The target is a short-chain dehydrogenase from bacteria, and the sequence here may be one domain of it.

Target sequence: MLINNAGVMIPPLSRTADGFELQFGTNHLGHFALTNLLLPRVRDRVVTVSSTGHRVGSIDFDDLNWERKPYRAMPAYAQSKLANLLFTSELQRRLTGVGSPVIATAAHPGMAATNLLRSSGRRGLLHRAQEAVACLFAQSDDDGALPTLYAAVADLPGDSYAGPGGFMQGRGAPELVDRASNARDAEVARRLWRVSEELTGVAFPTALSRSA

Starting binder: SNDNNSAEAREAMMVIELFFTAYDYLERQYKRLAEKFRKGKISKKEFERLKRLKKLRPVFKEISKEIKEEYG

Structure prediction before any mutation:
Amino acid sequence: MLINNAGVMIPPLSRTADGFELQFGTNHLGHFALTNLLLPRVRDRVVTVSSTGHRVGSIDFDDLNWERKPYRAMPAYAQSKLANLLFTSELQRRLTGVGSPVIATAAHPGMAATNLLRSSGRRGLLHRAQEAVACLFAQSDDDGALPTLYAAVADLPGDSYAGPGGFMQGRGAPELVDRASNARDAEVARRLWRVSEELTGVAFPTALSRSA
Amino acid sequence: SNDNNSAEAREAMMVIELFFTAYDYLERQYKRLAEKFRKGKISKKEFERLKRLKKLRPVFKEISKEIKEEYG
């Protein structure tokens, strides 16, 4: 089993040694390369950690690495998390295509940050978002679970995306959750895969053995 | 400074992630209770919750659109 859980969130503009924007390079390209290199040794599944922040993301194929447009840390983060889900979908398609018993799943951790529900004196859109959440959360009594462990060990279909069944601190039984429509775009997933092969120099392994 | 801008951006993204996590939860609960209602298997407490969730859905939908426009 392989778990892709390394990542960075909202750094100043930085680049990897290979010149990739740090969030895209670390959160997506690093996992892409490592997974493809290790895949012949994986027996059961690959789990990739994403975020509900993917819902505000898009893949900018004209400037994945923020070389021409001004760096914006939040869109760069959201792009990398959307890439995690697109990677999972295309990985599953390729595993199925070669008859591998290995499945690819994704998960996001629940939110346990009670500080985010406190009034901060913030006004405008983010304040309205916090208040809407507070209204909803005040009625919840669900138990929590660890979605990453659920995605790793449960008997799930390939390309499953798991999250907490409850809201705070992973309350409620783990459940399969929806993803944004942009995370379900198979053409974008295939294109991102090909570009990721070009950028990393690492390809889907052609010699996957049929496991006993 | 750059540190203050990064901290403000991290806090904003954490609020956005909290919001979308809550929105996903709302939609799952709404769909579950709406299914129970359609099948005639909903309890009185569950029906009152269904009505409250129904009122919250357009609020979350509008905020979701605004967040995608502002931060997308």
């Amino acid at each position: 089993m392989l778990i892709n859980n390394a990542g960075v969130m909202i750094p100043p503009l930085s680049r990897t040694a290979d010149g990739f924007e740090l969030q895209f390079g670390t959160n997506h390209l690093g996992h892409f390369a490592l997974t493809n290199l290790l895949l012949p040794r994986v027996r059961d599944r690959v789990v990739t950690v994403s975020s509900t922040g993917h819902r505000v993301g898009s893949i900018d194929f004209d400037d994945l690495n923020w070389e021409r447009k001004p760096y914006r840390a939040m869109p760069a983060y959201a792009q990398s998390k959307l890439a995690n889900l697109l990677f999972t979908s295309e990985l599953q398609r390729r595993l199925t295509g070669v008859g591998s018993p290995v499945i690819a799943t994704a998960a996001h951790p629940g939110m346990a940050a009670t500080n985010l529900l406190r009034s901060s004196g913030r006004r405008g859109l983010l304040h309205r978002a916090q208040e809407a959440v507070a209204c909803l959360f005040a009625q919840s009594d669900d138990d929590g679970a660890l979605p990453t462990l659920y995605a790793a060990v449960a008997d799930l279909p390939g390309d499953s995306y798991a999250g907490p069944g409850g809201f705070m601190q992973g309350r409620g039984a783990p459940e399969l959750v929806d993803r944004a429509s942009n995370a379900r775009d198979a053409e974008v997933a295939r294109r991102l895969w090909r570009v990721s092969e070009e950028l990393t120099g690492v390809a889907f392994p052609t010699a996957l053995s049929r496991s006993a | 400074s750059n540190d203050n801008n990064s901290a403000e951006a991290r806090e904003a993204m954490m609020v956005i992630e909290l919001f979308f996590t809550a929105y996903d939860y709302l939609e799952r609960q709404y769909k579950r209770l709406a299914e129970k209602f359609r099948k005639g298997k909903i309890s009185k407490k569950e029906f009152e919750r269904l009505k409250r969730l129904k009122k919250l859905r357009p609020v979350f939908k509008e905020i979701s659109k605004e967040i995608k426009e502002e931060y997308g």

Every structure and every binding outcome in this talk is computed by a model; none of it has been measured at the bench.

## Trial 1: Ile16Val

What is modeled here is Ile16Val, and it appears to leave predicted binding to the target about where it is. The parent, at this point the starting design, stays as it is.

Residue 16 of the binder lies in the first helix. Both side chains are greasy and branched, and valine is simply the smaller by one carbon. The model doesn't place either version on the target dependably, so there are no contacts to compare. A change this mild in size, with no change in polarity, may just be too small to register.

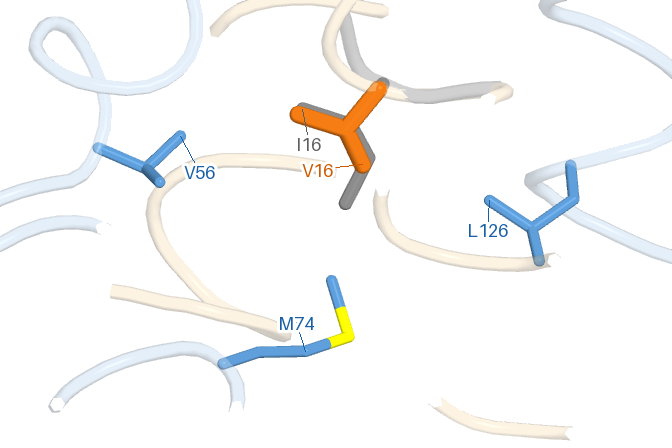
Close-up of Ile16Val, with the old side chain in gray, the new one in orange, and the target's Val56, Met74 and Leu126 in blue. Here and below, any dashes link polar atoms that lie close in one sampled model; only those that persist from model to model count as bonds in the text.

## Trial 2: Phe19Tyr

For the binder in complex with the target, Phe19Tyr is predicted to be an affinity-neutral change. The parent carries on without it.

Position 19 is also in the binder's first helix. Tyrosine keeps the aromatic ring of phenylalanine and adds a hydroxyl, so the side chain stays large but becomes a little more polar. Neither form sits on the target in a way we can trust, so the contacts can't say whether that hydroxyl is welcome. The shared ring may be why the two look alike.

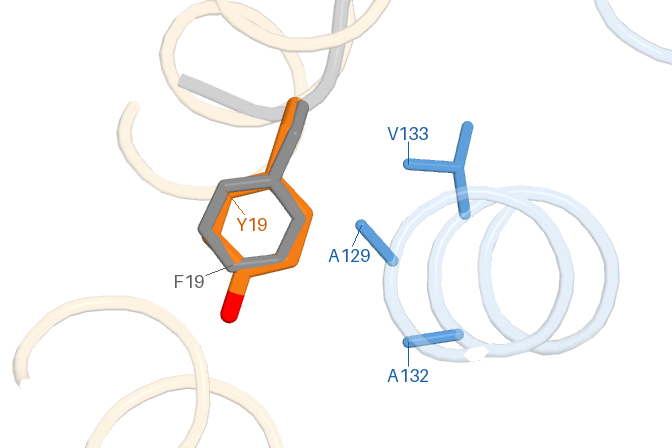
Close-up of Phe19Tyr, with the target's Ala129, Ala132 and Val133 drawn.

## Trial 3: Val15Phe, Glu17Leu and Leu26Val

For the variant with Val15Phe, Glu17Leu and Leu26Val, the interface with the target is predicted to bind worse than the parent's. All three substitutions are dropped.

They all fall in the binder's first helix, and they do different things. Val15Phe puts a bulky ring where a small side chain was. Glu17Leu swaps a negative charge for grease. Leu26Val trims a greasy side chain. The loss of charge at 17 is one possible cause, but the three arrive together and nothing here separates them. The modeled placement is also too uncertain, before and after, to name a lost contact.

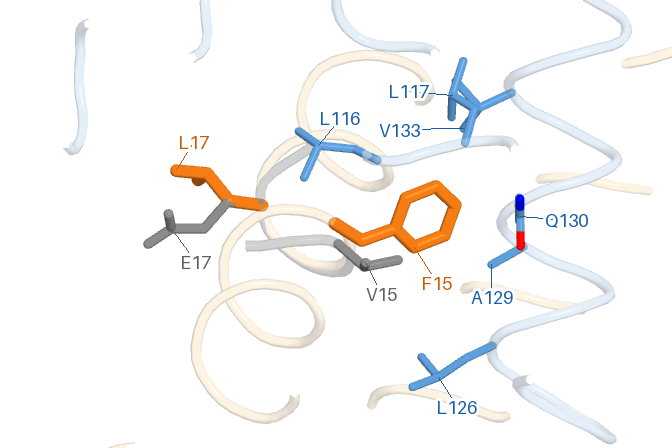
Close-up of Val15Phe and Glu17Leu, with the old binder laid onto the new pose and the target's Leu116, Leu117, Leu126, Ala129, Gln130 and Val133 drawn.

## Trial 4: Phe20Ile, Glu62Lys and Glu70Ala

If the binder is given Phe20Ile, Glu62Lys and Glu70Ala, it will likely bind the target no differently from the parent. The parent is kept.

Phe20 is in the first helix, and the other two positions are in the second. Phe20Ile gives up an aromatic ring but stays greasy. Glu62Lys reverses a charge, and Glu70Ala removes one, so the binder becomes less negative overall. With no reliable placement on the target for either version, we can't tell whether these changes are each harmless or whether they offset one another.

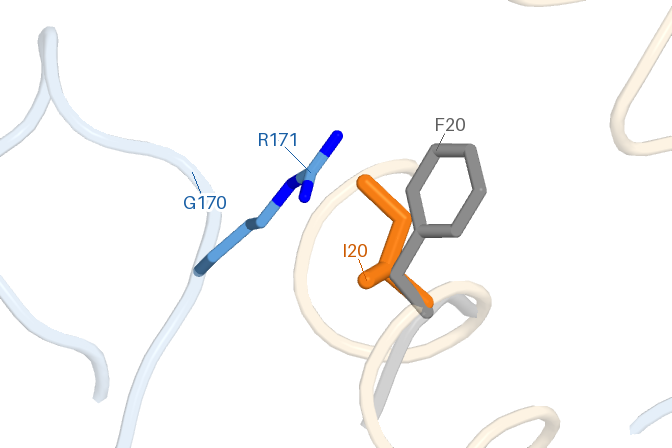
Close-up of Phe20Ile, with the old binder laid onto the new pose and the target's Gly170 and Arg171 drawn.

## Trial 5: Ile63Phe

What is modeled in this trial is Ile63Phe, and it appears to leave predicted binding to the target much the same. The substitution isn't carried forward.

Residue 63 is in the binder's second helix. The change trades a branched greasy side chain for a flat, larger aromatic one, so polarity holds while shape and bulk shift. The model gives no trustworthy contacts for either side chain. The retained greasiness may account for the even result, though that is only a guess from chemistry.

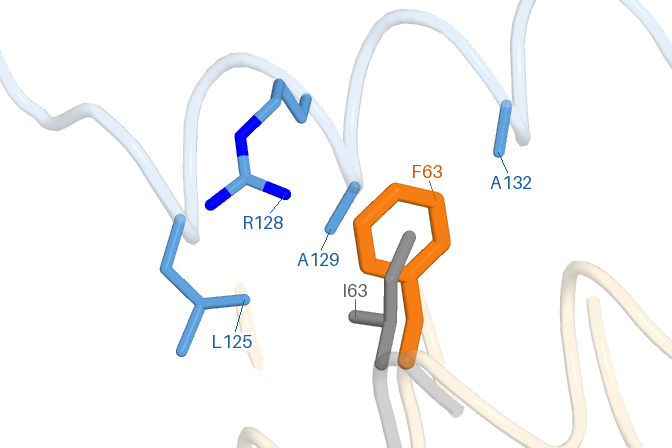
Close-up of Ile63Phe, with the target's Leu125, Arg128, Ala129 and Ala132 drawn.

## Trial 6: Ser6Phe, Glu11Asp and Phe20Lys

For the binder in complex with the target, the variant with Ser6Phe, Glu11Asp and Phe20Lys is predicted to be affinity-neutral. The parent stays.

All three sit in the first helix. Ser6Phe replaces a small polar side chain with a large ring, near the start of the helix. Glu11Asp keeps the negative charge on a shorter side chain. Phe20Lys is the most drastic on paper, since a greasy ring becomes a long, positively charged chain. The binder's position on the target is again unsettled, so a gain at one site could be hiding a loss at another.

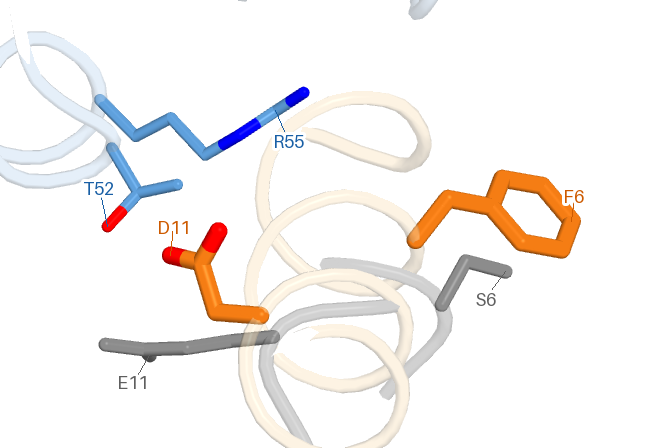
Close-up of Glu11Asp and Ser6Phe, with the old binder laid onto the new pose and the target's Thr52 and Arg55 drawn.

## Trial 7: Met14Arg

For the Met14Arg variant, the interface with the target is predicted to bind about as well as the parent's. Met14 remains in the parent.

This is a first-helix position where a flexible, greasy side chain gives way to one that is equally long but positively charged. On chemistry alone, that could help beside polar or acidic neighbors and hurt in a sealed greasy pocket. The model doesn't settle on the surroundings in either case, so the contacts leave this result unexplained.

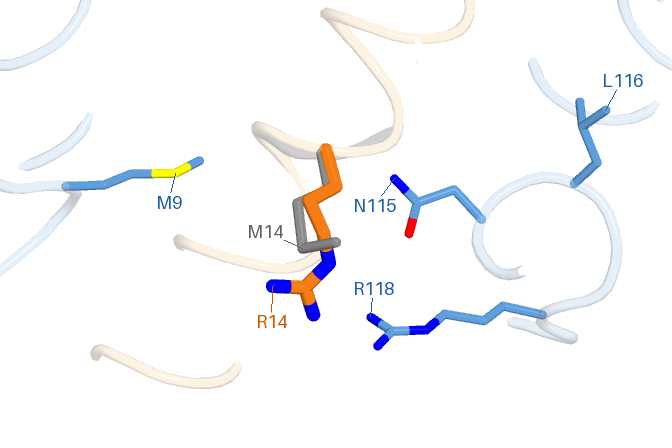
Close-up of Met14Arg, with the target's Met9, Asn115, Leu116 and Arg118 drawn.

## Trial 8: Ala9Ser

If the binder is given Ala9Ser, it will likely bind the target no differently. The parent keeps its alanine.

Position 9 is in the early part of the first helix. Serine is barely larger than alanine and adds a hydroxyl. No contact by either residue can be read with confidence. So small a side chain may have little reach, which would fit the flat result.

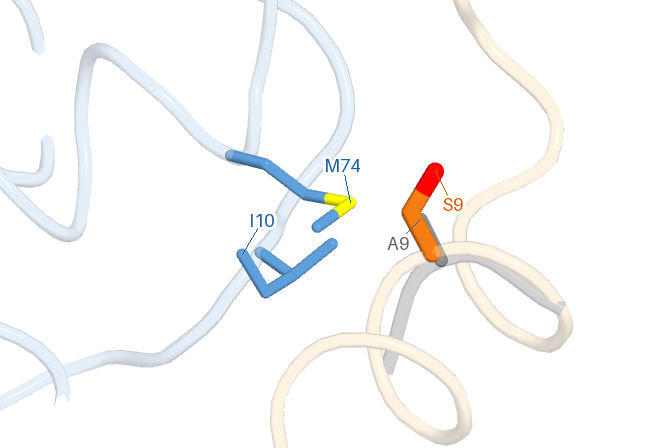
Close-up of Ala9Ser, with the target's Ile10 and Met74 drawn.

## Trial 9: Ala9Ser, Leu18Ala and Phe20Tyr

What is modeled now is Ala9Ser together with Leu18Ala and Phe20Tyr, and it appears to leave predicted binding to the target roughly level with the parent. None of the three is kept.

Ala9Ser is already predicted to be neutral by itself. Leu18Ala cuts a greasy side chain down to a stub, and Phe20Tyr adds a hydroxyl to a ring. Cutting back a leucine would normally cost binding if that leucine were buried against the target. Here the model can't say dependably where it sits, so the even outcome doesn't show that position 18 is unimportant.

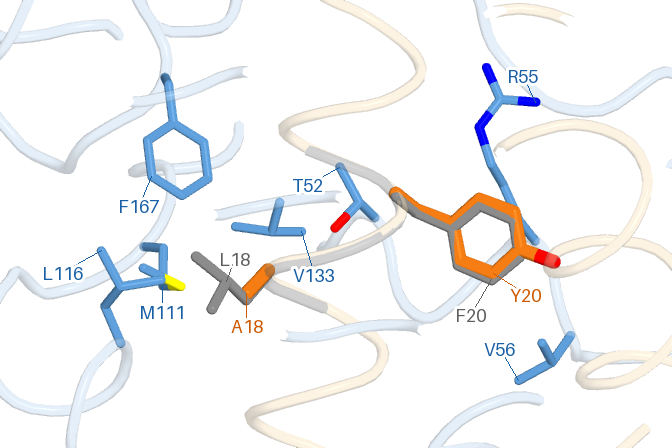
Close-up of Leu18Ala and Phe20Tyr, with the target's Thr52, Arg55, Val56, Met111, Leu116, Val133 and Phe167 drawn.

## Trial 10: Tyr25Glu

For the binder in complex with the target, Tyr25Glu is predicted to be an affinity-neutral change. The parent holds on to Tyr25.

Residue 25 is toward the later part of the first helix. A large aromatic side chain becomes a smaller, negatively charged one, which is a big change in character. Even so, the prediction hardly moves. Neither side chain has a reliable partner on the target, and the contacts offer no reason for the result.

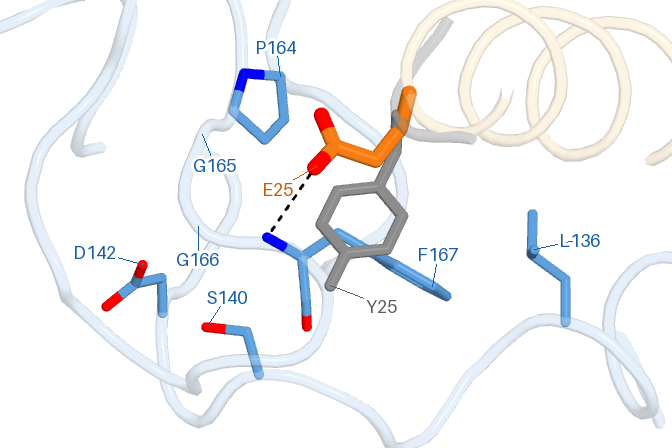
Close-up of Tyr25Glu, with the target's Leu136, Ser140, Asp142, Pro164, Gly165, Gly166 and Phe167 drawn.

## Trial 11: Arg28Tyr

For the Arg28Tyr variant, the interface with the target is predicted to bind better than the parent's. Arg28Tyr is carried forward, and this design becomes the new parent.

Position 28 is in the first helix, a few residues past Tyr25. A positive charge leaves and an aromatic ring comes in. Before the change, the arginine has no dependable placement. After it, the tyrosine still holds no target residue steadily. The improvement is therefore clear in the prediction but not explained by direct contact at this site.

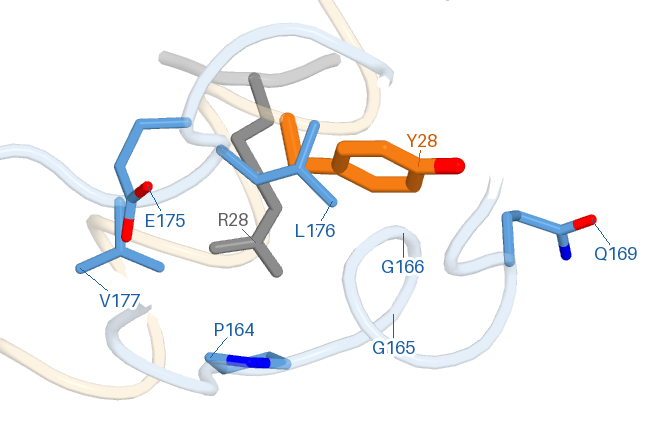
Close-up of Arg28Tyr, with the target's Pro164, Gly165, Gly166, Gln169, Glu175, Leu176 and Val177 drawn.

## Trial 12: Ser6Tyr

If the binder is given Ser6Tyr, it will likely bind the target far better than the parent. The substitution is kept, and the parent now has both Tyr6 and Tyr28.

In the parent, Ser6 only grazes the target's Ile10. In the variant, Tyr6 rests against the target's Pro11, Pro12 and Ala73. Farther along the same helix, the binder's Ala22 also comes to lie against the target's Phe137. The likely reason is size and aromaticity: a tyrosine ring can cover prolines and an alanine that a serine is too small to reach.

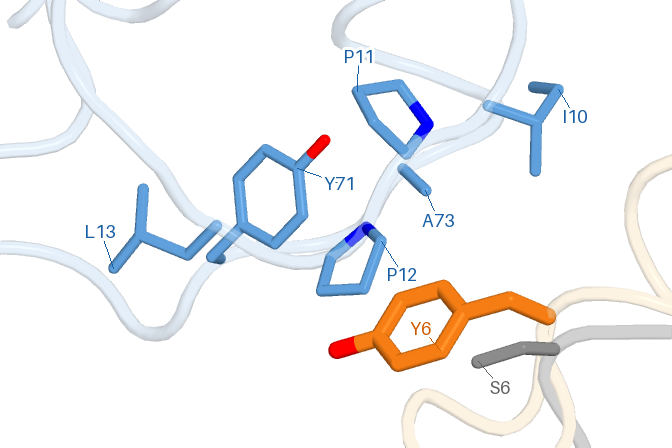
Close-up of Ser6Tyr, with the target's Ile10, Pro11, Pro12, Leu13, Tyr71 and Ala73 drawn.

## Trial 13: Ala9Gln

What is modeled here is Ala9Gln, and it appears to enhance predicted binding to the target. It joins the parent.

Position 9 is one helical turn after Tyr6. The old alanine touches the target's Met74, and the new glutamine touches that same methionine. Glutamine is longer and polar, so it may cover more of Met74 while staying comfortable near water. That is an inference from size, because the listed partner is the same before and after.

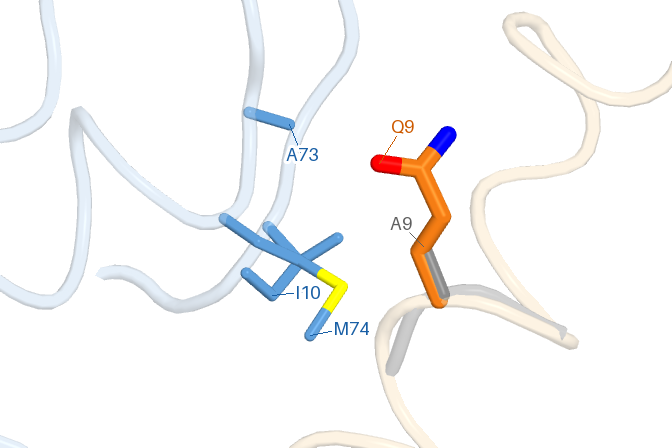
Close-up of Ala9Gln, with the target's Ile10, Ala73 and Met74 drawn.

## Trial 14: Ala12Met

For the binder in complex with the target, Ala12Met is predicted to be an affinity-neutral change. The parent keeps Ala12.

Alanine at this first-helix position lies against the target's Met74. Methionine keeps that contact and reaches the target's Leu126 as well. Elsewhere, the binder's Val15 now touches the target's Arg122, and its Tyr28 touches the target's Gly165. Greasy on greasy is sound chemistry, yet these additions bring no predicted gain, and the contacts don't show what offsets them.

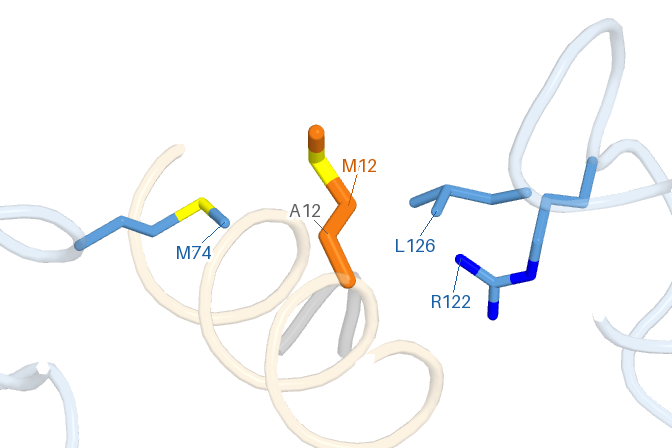
Close-up of Ala12Met, with the target's Met74, Arg122 and Leu126 drawn.

## Trial 15: Ala12Met, Met14Arg and Val15Ile

For the variant with Ala12Met, Met14Arg and Val15Ile, the interface with the target is predicted to bind better than the parent's. All three go forward into the new parent.

Met12 again covers the target's Met74 and Leu126. Arg14 keeps the old methionine's neighbors, Met9 and Leu116 of the target, and adds Met111. Ile15 keeps Leu126 and Gln130 and adds Arg122. Ala12Met alone is neutral in this same background, so the gain seems to need at least one of the other two. Longer side chains with wider reach are a plausible cause, but nothing separates Met14Arg from Val15Ile.

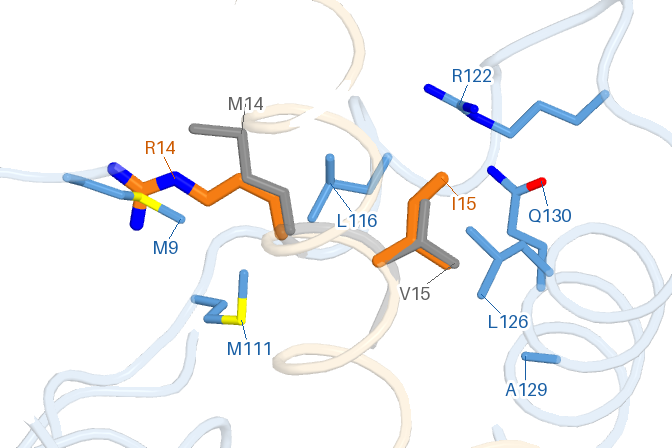
Close-up of Val15Ile and Met14Arg, with the target's Met9, Met111, Leu116, Arg122, Leu126, Ala129 and Gln130 drawn.

## Trial 16: Arg10Asn

If the binder is given Arg10Asn, it will likely bind the target worse. The parent keeps Arg10.

The arginine's side chain hydrogen-bonds to the backbone of the target's Ile10 and lies against that residue. Asparagine bonds instead to the backbone of Met9 and touches both Met9 and Ile10. The binder's Met13 also gains contact with Ile10, and its Arg52 gains a hydrogen bond to the backbone of Gln139. On contacts alone, this doesn't look like a loss. Asparagine's shorter, uncharged side chain may simply be a poorer substitute for arginine here.

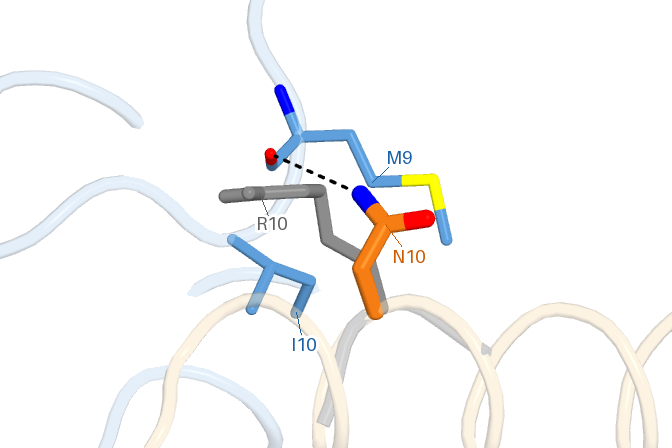
Close-up of Arg10Asn, with the target's Met9 and Ile10 drawn.

## Trial 17: Glu17Met, Phe19Leu and Tyr25Glu

What is modeled in this trial is Glu17Met with Phe19Leu and Tyr25Glu, and it appears to impair predicted binding to the target severely. The parent is unchanged.

In the parent, Glu17 hydrogen-bonds through its side chain to the target's Ser51 and Tyr77 and through its backbone to Thr52, and it also touches Tyr77 and Met111. Phe19 lies against Ala129 and Val133, and Tyr25 against Phe137. In the variant, the model no longer places any of these three positions dependably. Methionine can't replace the hydrogen bonds of a glutamate side chain, which may be part of the cost, but the trial doesn't divide the blame.

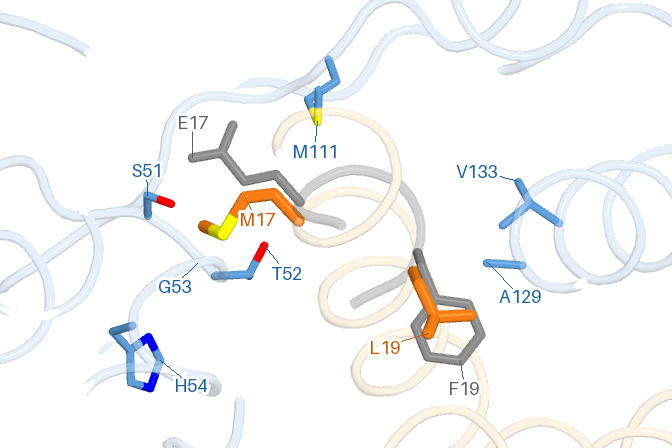
Close-up of Glu17Met and Phe19Leu, with the variant laid onto the earlier design's pose and the target's Ser51, Thr52, Gly53, His54, Met111, Ala129 and Val133 drawn.

## The final design

The best design overall is the parent that comes out of trial 15. It differs from the start by Ser6Tyr, Ala9Gln, Ala12Met, Met14Arg, Val15Ile and Arg28Tyr, and its predicted binding is far better than the starting design's.

Final binder: SNDNNYAEQREMMRIIELFFTAYDYLEYQYKRLAEKFRKGKISKKEFERLKRLKKLRPVFKEISKEIKEEYG

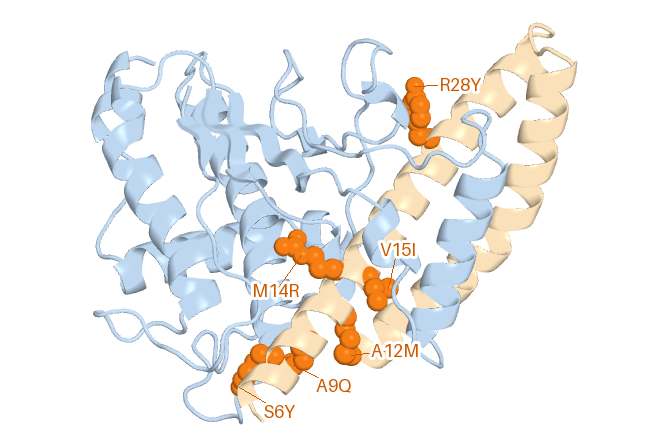
The whole final complex, with the target in pale blue, the binder in pale orange, and the side chains that differ from the start shown as orange spheres.

## What this target wants from a binder

The predictions favor a first helix that is greasy along its contact face, with polar groups at a few set places. Leu18 sits among the target's Met111, Ala113, Leu116, Leu117 and Val133, while Phe19 covers Ala129 and Val133. Large greasy side chains suit these spots. Early trials at 18, 19 and 20 look neutral, but they come from models without a dependable placement, so they are weak evidence that these positions tolerate change.

At position 6, the predictions favor tyrosine, which covers Pro11, Pro12 and Ala73. Phenylalanine there is tested only in a mixed, poorly placed variant, so it isn't ruled out. Position 9 favors glutamine over alanine. Position 28 favors tyrosine over arginine, for reasons the contacts leave open. Met12, Arg14 and Ile15 work as a set, with the credit unshared.

For polar contacts, keep Arg10 beside Ile10, and be wary of replacing Glu17, which meets Ser51, Thr52 and Tyr77. Both variants that lose this glutamate are predicted to be worse, though each carries other changes. The binder's Glu11, Asp24 and Glu66 pair with the target's Arg122, Arg55 and Arg128, so acids suit those places.

The second helix adds greasy support: Leu56 and Phe60 against Leu136 and its neighbors, and Ile67 against Leu125. It is little tested here. What the predictions advise against most strongly is changing Glu17, Phe19 and Tyr25 together.